Client: This site mixes charged side chains with a little exposed hydrocarbon, so a binder has to cover greasy atoms without stranding charges away from water. The target is a DUF3221 domain-containing protein from Eubacteriales, and the binder is a nanobody.

Target: MKKLLMLISIISLFTVGCTSNNSNEKGKIDIRGKVTSINIDGDNSTILVEGKLEDDTNYDEAYITITKDTKIQKYDMDDSFNSSELELGFIVEVIFEGPVKETSPAQGTAKVLKIISE

Starting nanobody: DVQLVESGGGLVHPGGSLRLSCAASGRTSRLFQMGWFRQAPGKDREFVAAISLIDDSTYYADSVQGRFTISRDNDKNSVYLQMNSLKPEDTAVYYCAASTLLRLSSDPSDYKYWGRGTQVTVSS

Here is the predicted structure of the unmutated complex.
Amino acid sequence: MKKLLMLISIISLFTVGCTSNNSNEKGKIDIRGKVTSINIDGDNSTILVEGKLEDDTNYDEAYITITKDTKIQKYDMDDSFNSSELELGFIVEVIFEGPVKETSPAQGTAKVLKIISE
Amino acid sequence: DVQLVESGGGLVHPGGSLRLSCAASGRTSRLFQMGWFRQAPGKDREFVAAISLIDDSTYYADSVQGRFTISRDNDKNSVYLQMNSLKPEDTAVYYCAASTLLRLSSDPSDYKYWGRGTQVTVSS
């Protein structure tokens, strides 16, 4: 009786503390890394981005679909850019839109892609 | 280039509320986050709250979480800080800031553009 009650109390303490913090999220970038592959298929492009998992990123490797609706920003420039300006070796930051397929590499659609280094 | 203009500051009693506004103008298409910092006399500028202009994700300093709410208009480059349950320690100049970084940040060095500030005084 006494040993069972202590086990239940310990398990309850570990499970209760982790579920209710939904209003204070530190900003996340889905992936930061190098463009290592570019494939153009009709109206869309697919790129492979490879990098390190960092404190502010969700993925270290992803196939990323770029659509006509993707915002592409080069550095801090105020001009519009399109996928034809992407090159192998660029370092990019990406925020996905919609569901991400949790494969290895991950698969997502870019909402915003920012070129941060060439 | 980018201008940020704060409004809504003033004097309130402890427990009161204020709503700050910040309007961004100029070359705003490169802004990906906006936030609020504050500076009390004799203290360093401290982070209050930030919001992503991409997906509306938010981040708050521990000292204001649950009392302050950051929000924005999707059709405008304006952000708001609803400040409830105000305390004397919230007395400061509040600065609007904007960043070209995709990540939300609490580090003032990550913010490229700053407003002139608006005074908030919480006093009995």
């Amino acid at each position: 009786m006494k040993k069972l009650l202590m086990l239940i109390s310990i398990i309850s303490l570990f499970t209760v503390g982790c579920t209710s913090n939904n209003s204070n999220e530190k900003g996340k970038i889905d992936i930061r890394g190098k463009v290592t592959s570019i494939n153009i298929d009709g109206d869309n492009s697919t790129i492979l981005v490879e990098g390190k998992l960092e404190d502010d990123t969700n993925y270290d490797e992803a196939y990323i679909t770029i659509t006509k609706d993707t915002k592409i920003q080069k550095y801090d420039m105020d001009d519009s850019f399109n996928s034809s300006e992407l090159e192998l070796g660029f370092i990019v930051e990406v925020i996905f839109e919609g569901p991400v397929k949790e494969t290895s590499p991950a698969q997502g659609t870019a909402k915003v892609l920012k070129i941060i280094s060439e | 280039d980018v201008q940020l203009v704060e409004s809504g500051g003033g004097l309130v009693h402890p427990g009161g509320s204020l709503r700050l506004s910040c309007a961004a103008s100029g070359r705003t298409s490169r802004l990906f986050q906006m936030g609020w910092f504050r500076q009390a006399p004799g203290k360093d500028r401290e982070f209050v709250a930030a919001i992503s202009l991409i997906d509306d994700s938010t981040y708050y300093a521990d000292s204001v979480q649950g009392r302050f709410t950051i929000s924005r208009d999707n059709d405008k480059n304006s952000v708001y800080l609803q400040m409830n349950s105000l305390k004397p320690e919230d007395t400061a100049v509040y600065y609007c800031a904007a960043s070209t970084l995709l990540r939300l940040s609490s580090d003032p060095s990550d913010y490229k553009y700053w407003g002139r500030g608006t005074q908030v005084t919480v006093s009995s």

Consultant: Every structure and binding outcome here is computed, not measured. Numbering runs sequentially along each chain, with no antibody scheme. Each trial is compared with the incumbent, the best design so far.

Client: Binder I54, in CDR2, sits against target I95, K111 and V112. Is I54->V an improvement?

Consultant: Yes, a large predicted one, and it becomes the incumbent. Valine keeps those contacts and the backbone hydrogen bond to K111. The smaller side chain may fit more comfortably, though the contacts don't explain the gain.

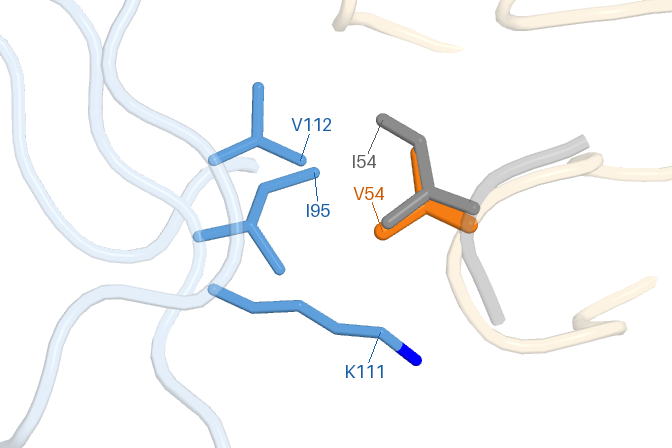
I54->V beside target I95, K111 and V112, with the old side chain gray, the new orange and the target blue. These views use one predicted model apiece and draw its polar contacts as dashes; a bond that most other predictions lack is treated as absent in the text.

Client: Binder R27, in CDR1, forms a salt bridge with target D78. What would you expect from R27->H?

Consultant: Expect much weaker binding. Histidine hydrogen-bonds to D78 instead, while contacts with target E25 and K26 disappear elsewhere. Losing the charge pair may contribute in this setting.

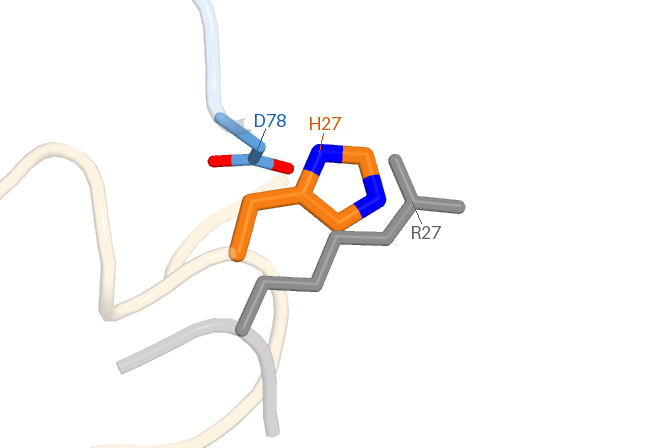
R27->H beside target D78.

Client: Binder Y59, in CDR2, lies along target N24, E25 and K26; L102, in CDR3, meets target I29, E93, I95 and V112. Do Y59->F and L102->F tighten or loosen binding?

Consultant: They loosen it greatly in the prediction, leaving no reliable pose. The missing hydroxyl or the bulkier ring at 102 could be responsible.

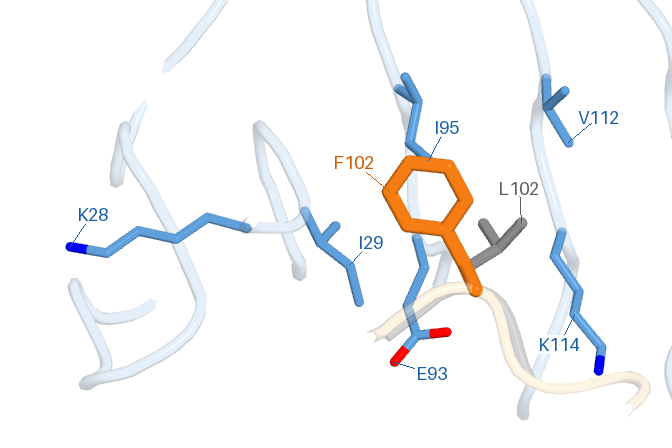
L102->F overlaid on the earlier pose, near target I29, E93, I95 and V112.

Client: Binder S29, in CDR1, hydrogen-bonds through its backbone to target K71. Do S29->Y and Y59->S reduce affinity?

Consultant: Yes, predicted affinity falls sharply, and the placement is uncertain. Tyrosine may crowd CDR1, or serine may cover too little of the N24 loop.

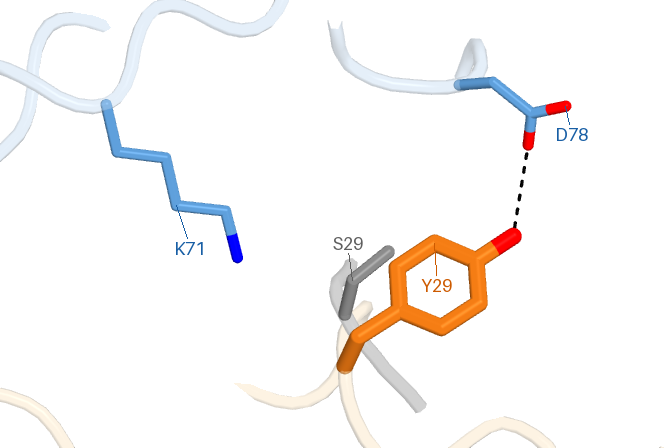
S29->Y near target K71 and D78.

Client: Binder F32, in CDR1, rests on target K71, Q73 and V112. Is binding gained or reduced with F32->P and L102->V?

Consultant: Much reduced, the model says, with no dependable pose. Both side chains shrink, and proline also constrains the backbone.

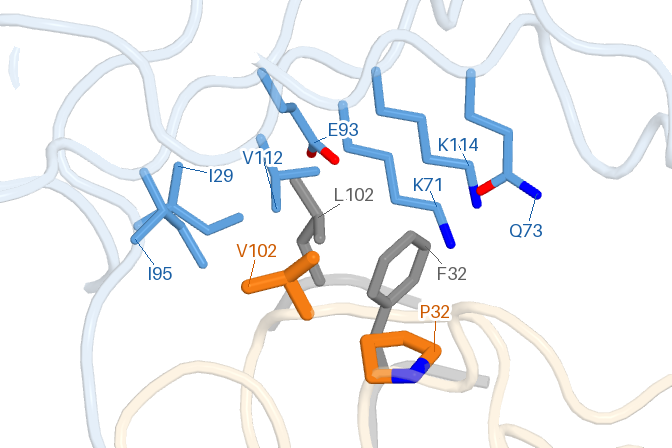
F32->P and L102->V overlaid on the earlier pose, near target K71, Q73, I95 and V112.

Client: Binder R30 hydrogen-bonds to target D76's backbone and, like R27, pairs with D78. How would binding shift with R27->H and R30->I together?

Consultant: It is predicted to strengthen, and both are carried forward. H27 hydrogen-bonds to D78, I30 leans against it, and binder S29 regains a hydrogen bond to it. Since R27->H alone lost ground, its effect may depend on its neighbor. Salt bridges to D78 appear dispensable in this combination.

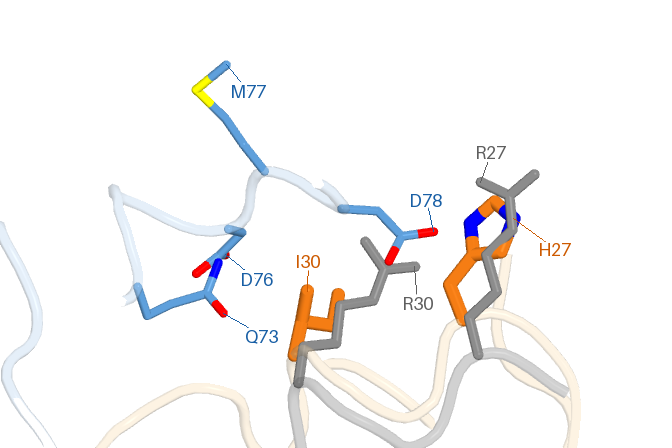
R27->H and R30->I near target D76 and D78.

Client: Binder D55, in CDR2, grazes target I95, and S106, in CDR3, hydrogen-bonds to target K26. Are D55->M and S106->T an improvement?

Consultant: Yes, a predicted improvement, giving a new incumbent. M55 settles against I95, T106 only brushes K26, and binder L104 now reaches K26. Methionine plausibly suits greasy I95 better than a carboxylate does, but neither substitution is isolated.

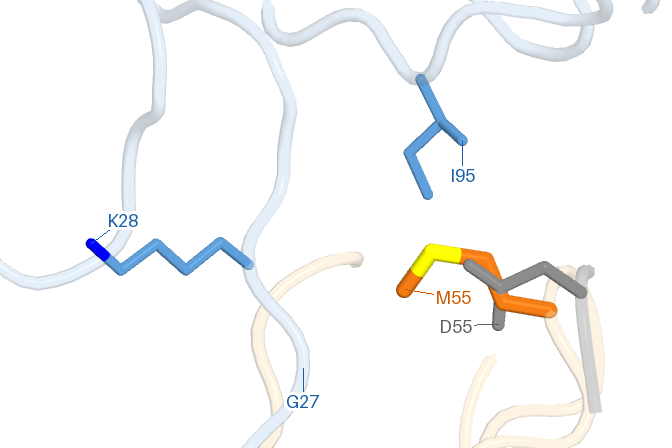
D55->M near target G27, K28 and I95.

Client: Binder L102 now touches target E93, I95, V112 and K114. What would you expect from L102->N?

Consultant: Expect far weaker binding, with no trustworthy pose. Asparagine is roughly leucine's shape but polar, which suggests this patch needs a hydrocarbon partner.

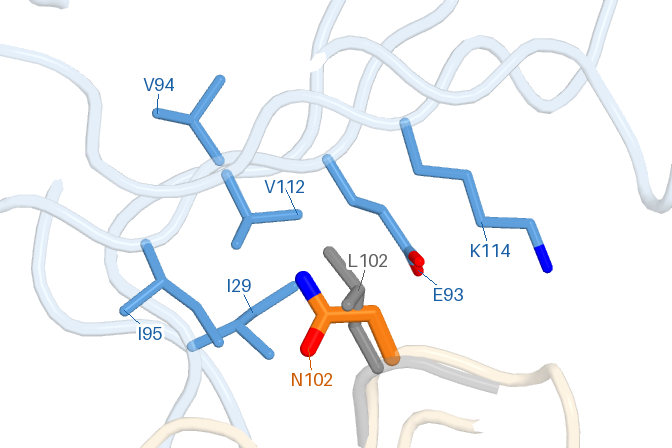
L102->N overlaid on the earlier pose, near target E93, I95, V112 and K114.

Client: Binder R103, in CDR3, sits near the like charge of target R32. Do R103->Q and Y59->D tighten or loosen binding?

Consultant: They loosen it greatly, by the look of the prediction, and the pose is unresolved. Any relief from repulsion may be outweighed by replacing a ring with an acid near target E25.

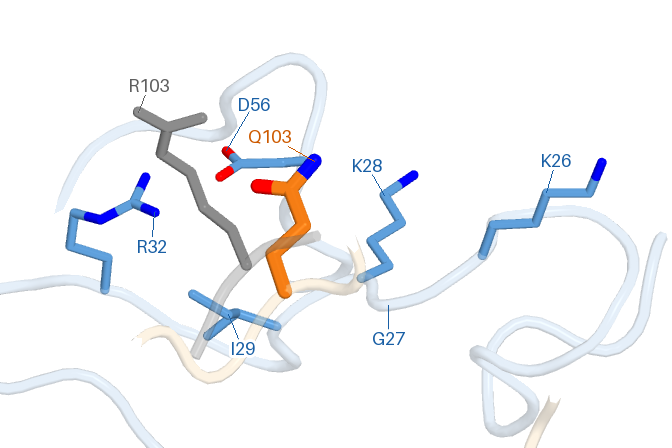
R103->Q near target I29, R32 and D56.

Client: Binder H27 hydrogen-bonds to target D78, and T100, in CDR3, to D76. Do H27->Y and T100->W reduce affinity?

Consultant: Yes, computed affinity drops steeply. Both rings touch their aspartates without those hydrogen bonds, although W100 keeps the backbone bond to target K114. Binder S29 also loses its bond to D78. A new salt bridge from binder R103 to target D56 apparently cannot compensate.

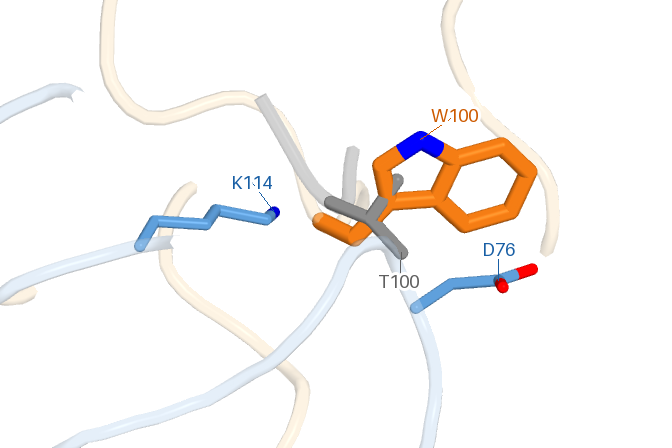
T100->W beside target D76 and K114.

Client: Is binding gained or reduced with F32->G and L102->F, at the binder positions flanking target V112?

Consultant: Greatly reduced in the model, with no credible pose. Glycine removes one side chain entirely, and a bigger neighbor seemingly cannot make up for it.

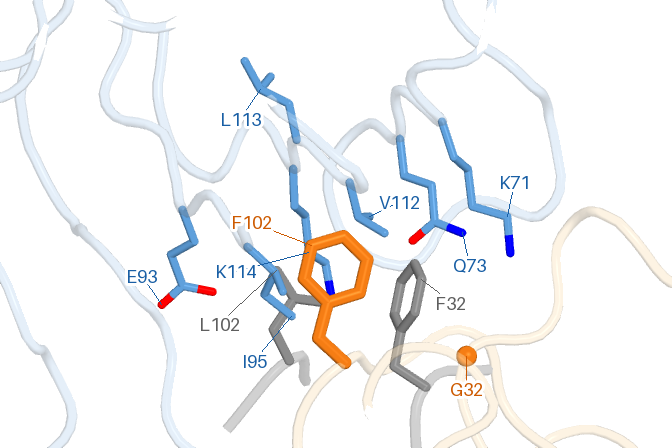
F32->G and L102->F near target K71, Q73, I95 and V112.

Client: How would binding shift with Y59->D, facing the target's N24 loop, and L102->G, facing I95?

Consultant: It is predicted to weaken greatly, leaving the placement in doubt. Both substitutions strip away nonpolar surface, so either could be the cause.

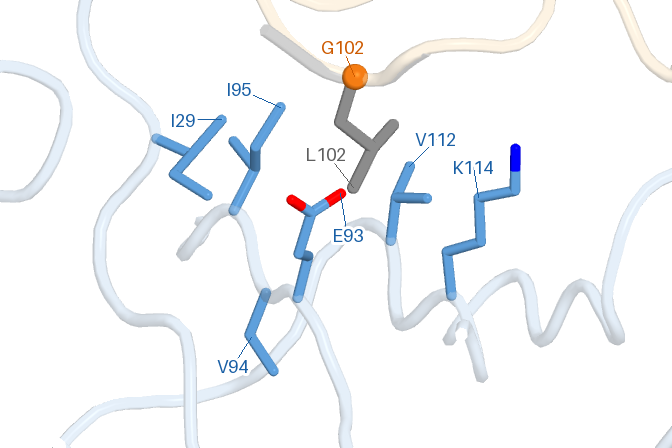
L102->G overlaid on the earlier pose, near target E93, I95 and V112.

Client: Binder S29 bonds to target K71 and D78, while F32 covers K71, Q73 and V112. Are S29->A and F32->L an improvement?

Consultant: No, a large predicted regression. Alanine keeps the backbone bond to K71 but has no hydroxyl for D78. L32 only skims K71, Q73 and K114, and binder L102 slips off V112 and K114. The flat ring may help seat the neighboring loop.

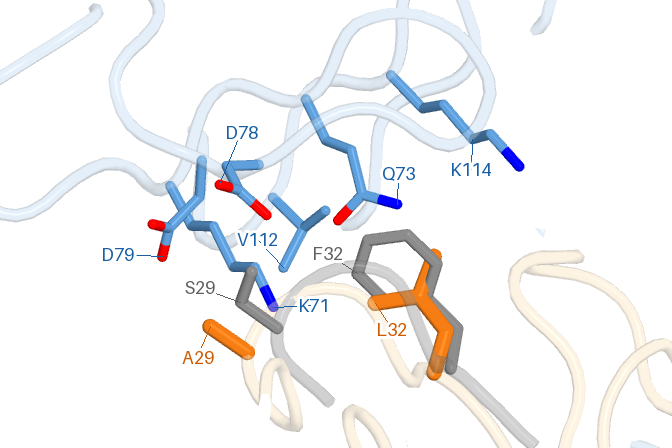
S29->A and F32->L near target K71, Q73, D78 and V112.

Client: Binder L104, in CDR3, rests against target K26. What would you expect from L104->P with F32->V?

Consultant: Expect much weaker binding, and no settled pose. Valine may be too short to replace the ring, and proline may distort CDR3.

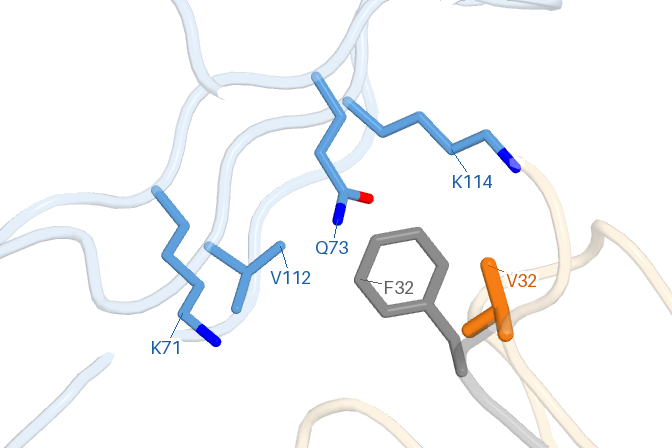
F32->V near target K71, Q73 and V112.

Client: Does L104->P alone tighten or loosen binding?

Consultant: It loosens it greatly, as modelled. Proline meets target K28 instead of K26, binder Y59 loses E25 and K26, and binder Y60 loses its backbone bond to N24. That suggests L104 helps hold this whole target loop against the nanobody.

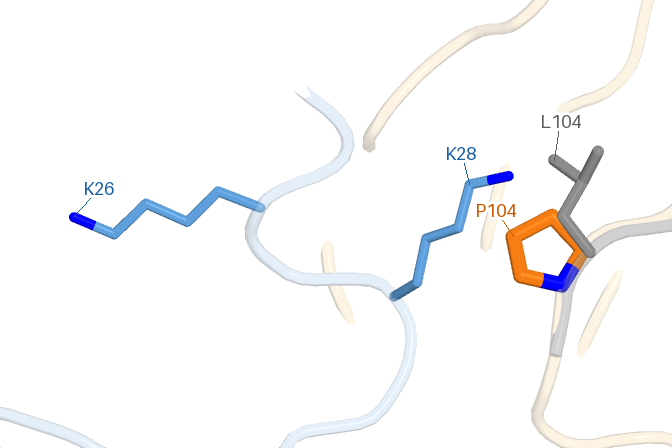
L104->P beside target K26 and K28.

Client: Do H27->F, at target D78, and Y59->H, along N24 to K26, reduce affinity?

Consultant: Yes, predicted affinity falls a long way, without a convincing pose. Phenylalanine cannot hydrogen-bond to D78, and histidine covers less than tyrosine; either might matter.

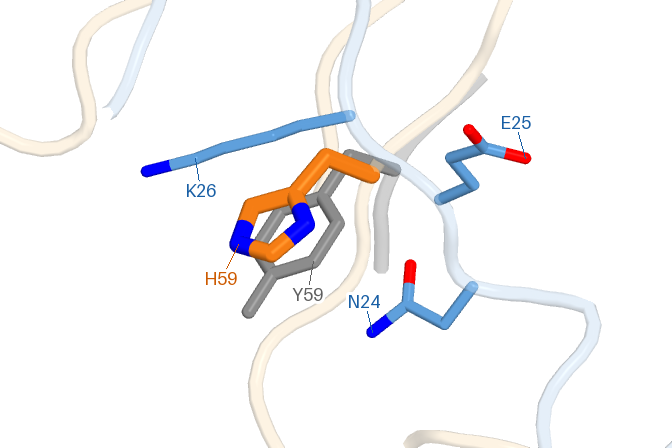
Y59->H near target N24, E25 and K26.

Client: Binder M55 and L102 both touch target I95. Is binding gained or reduced with M55->L and L102->F?

Consultant: Heavily reduced in the prediction, and the pose is unreliable. Both remain hydrophobic, so shape is the likelier problem. Every variant carrying F102 fares poorly, though each has a second substitution.

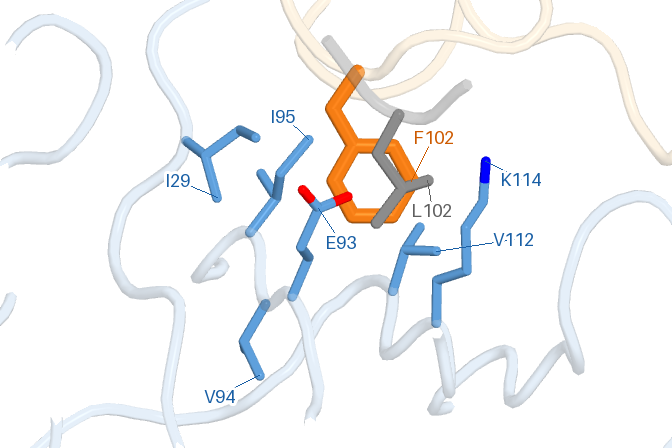
L102->F near target E93, I95, V112 and K114.

Client: Which design comes out best overall?

Consultant: The one carrying R27->H, R30->I, I54->V, D55->M and S106->T. It is predicted to bind far better than the start, with a confidently modelled interface.

Final nanobody: DVQLVESGGGLVHPGGSLRLSCAASGHTSILFQMGWFRQAPGKDREFVAAISLVMDSTYYADSVQGRFTISRDNDKNSVYLQMNSLKPEDTAVYYCAASTLLRLSTDPSDYKYWGRGTQVTVSS

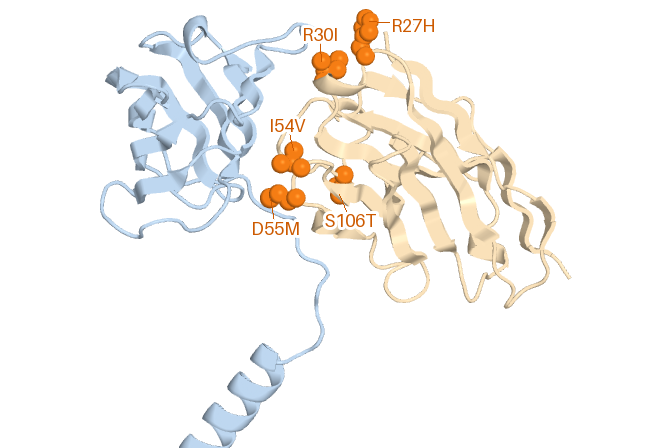
The final complex, with the target pale blue, the binder pale orange and side chains differing from the start as orange spheres.

Client: So what does this target want from a binder?

Consultant: The predictions favor fitted hydrophobic side chains around target I95 and V112: binder V54, M55 and L102, with F32's ring extending across K71 and Q73. At target D76 and D78 they favor hydrogen-bond donors, namely binder H27, S29 and T100, with I30 alongside and binder K112 pairing with D76. Along target N24 to K26, they favor binder Y59 and L104.

The clearest things to avoid are polar asparagine at 102, proline at 104, and histidine at 27 while R30 remains. The predictions also disfavor resizing L102, shrinking F32, replacing Y59 and putting larger rings at 27 or 100, though that evidence comes only from paired substitutions.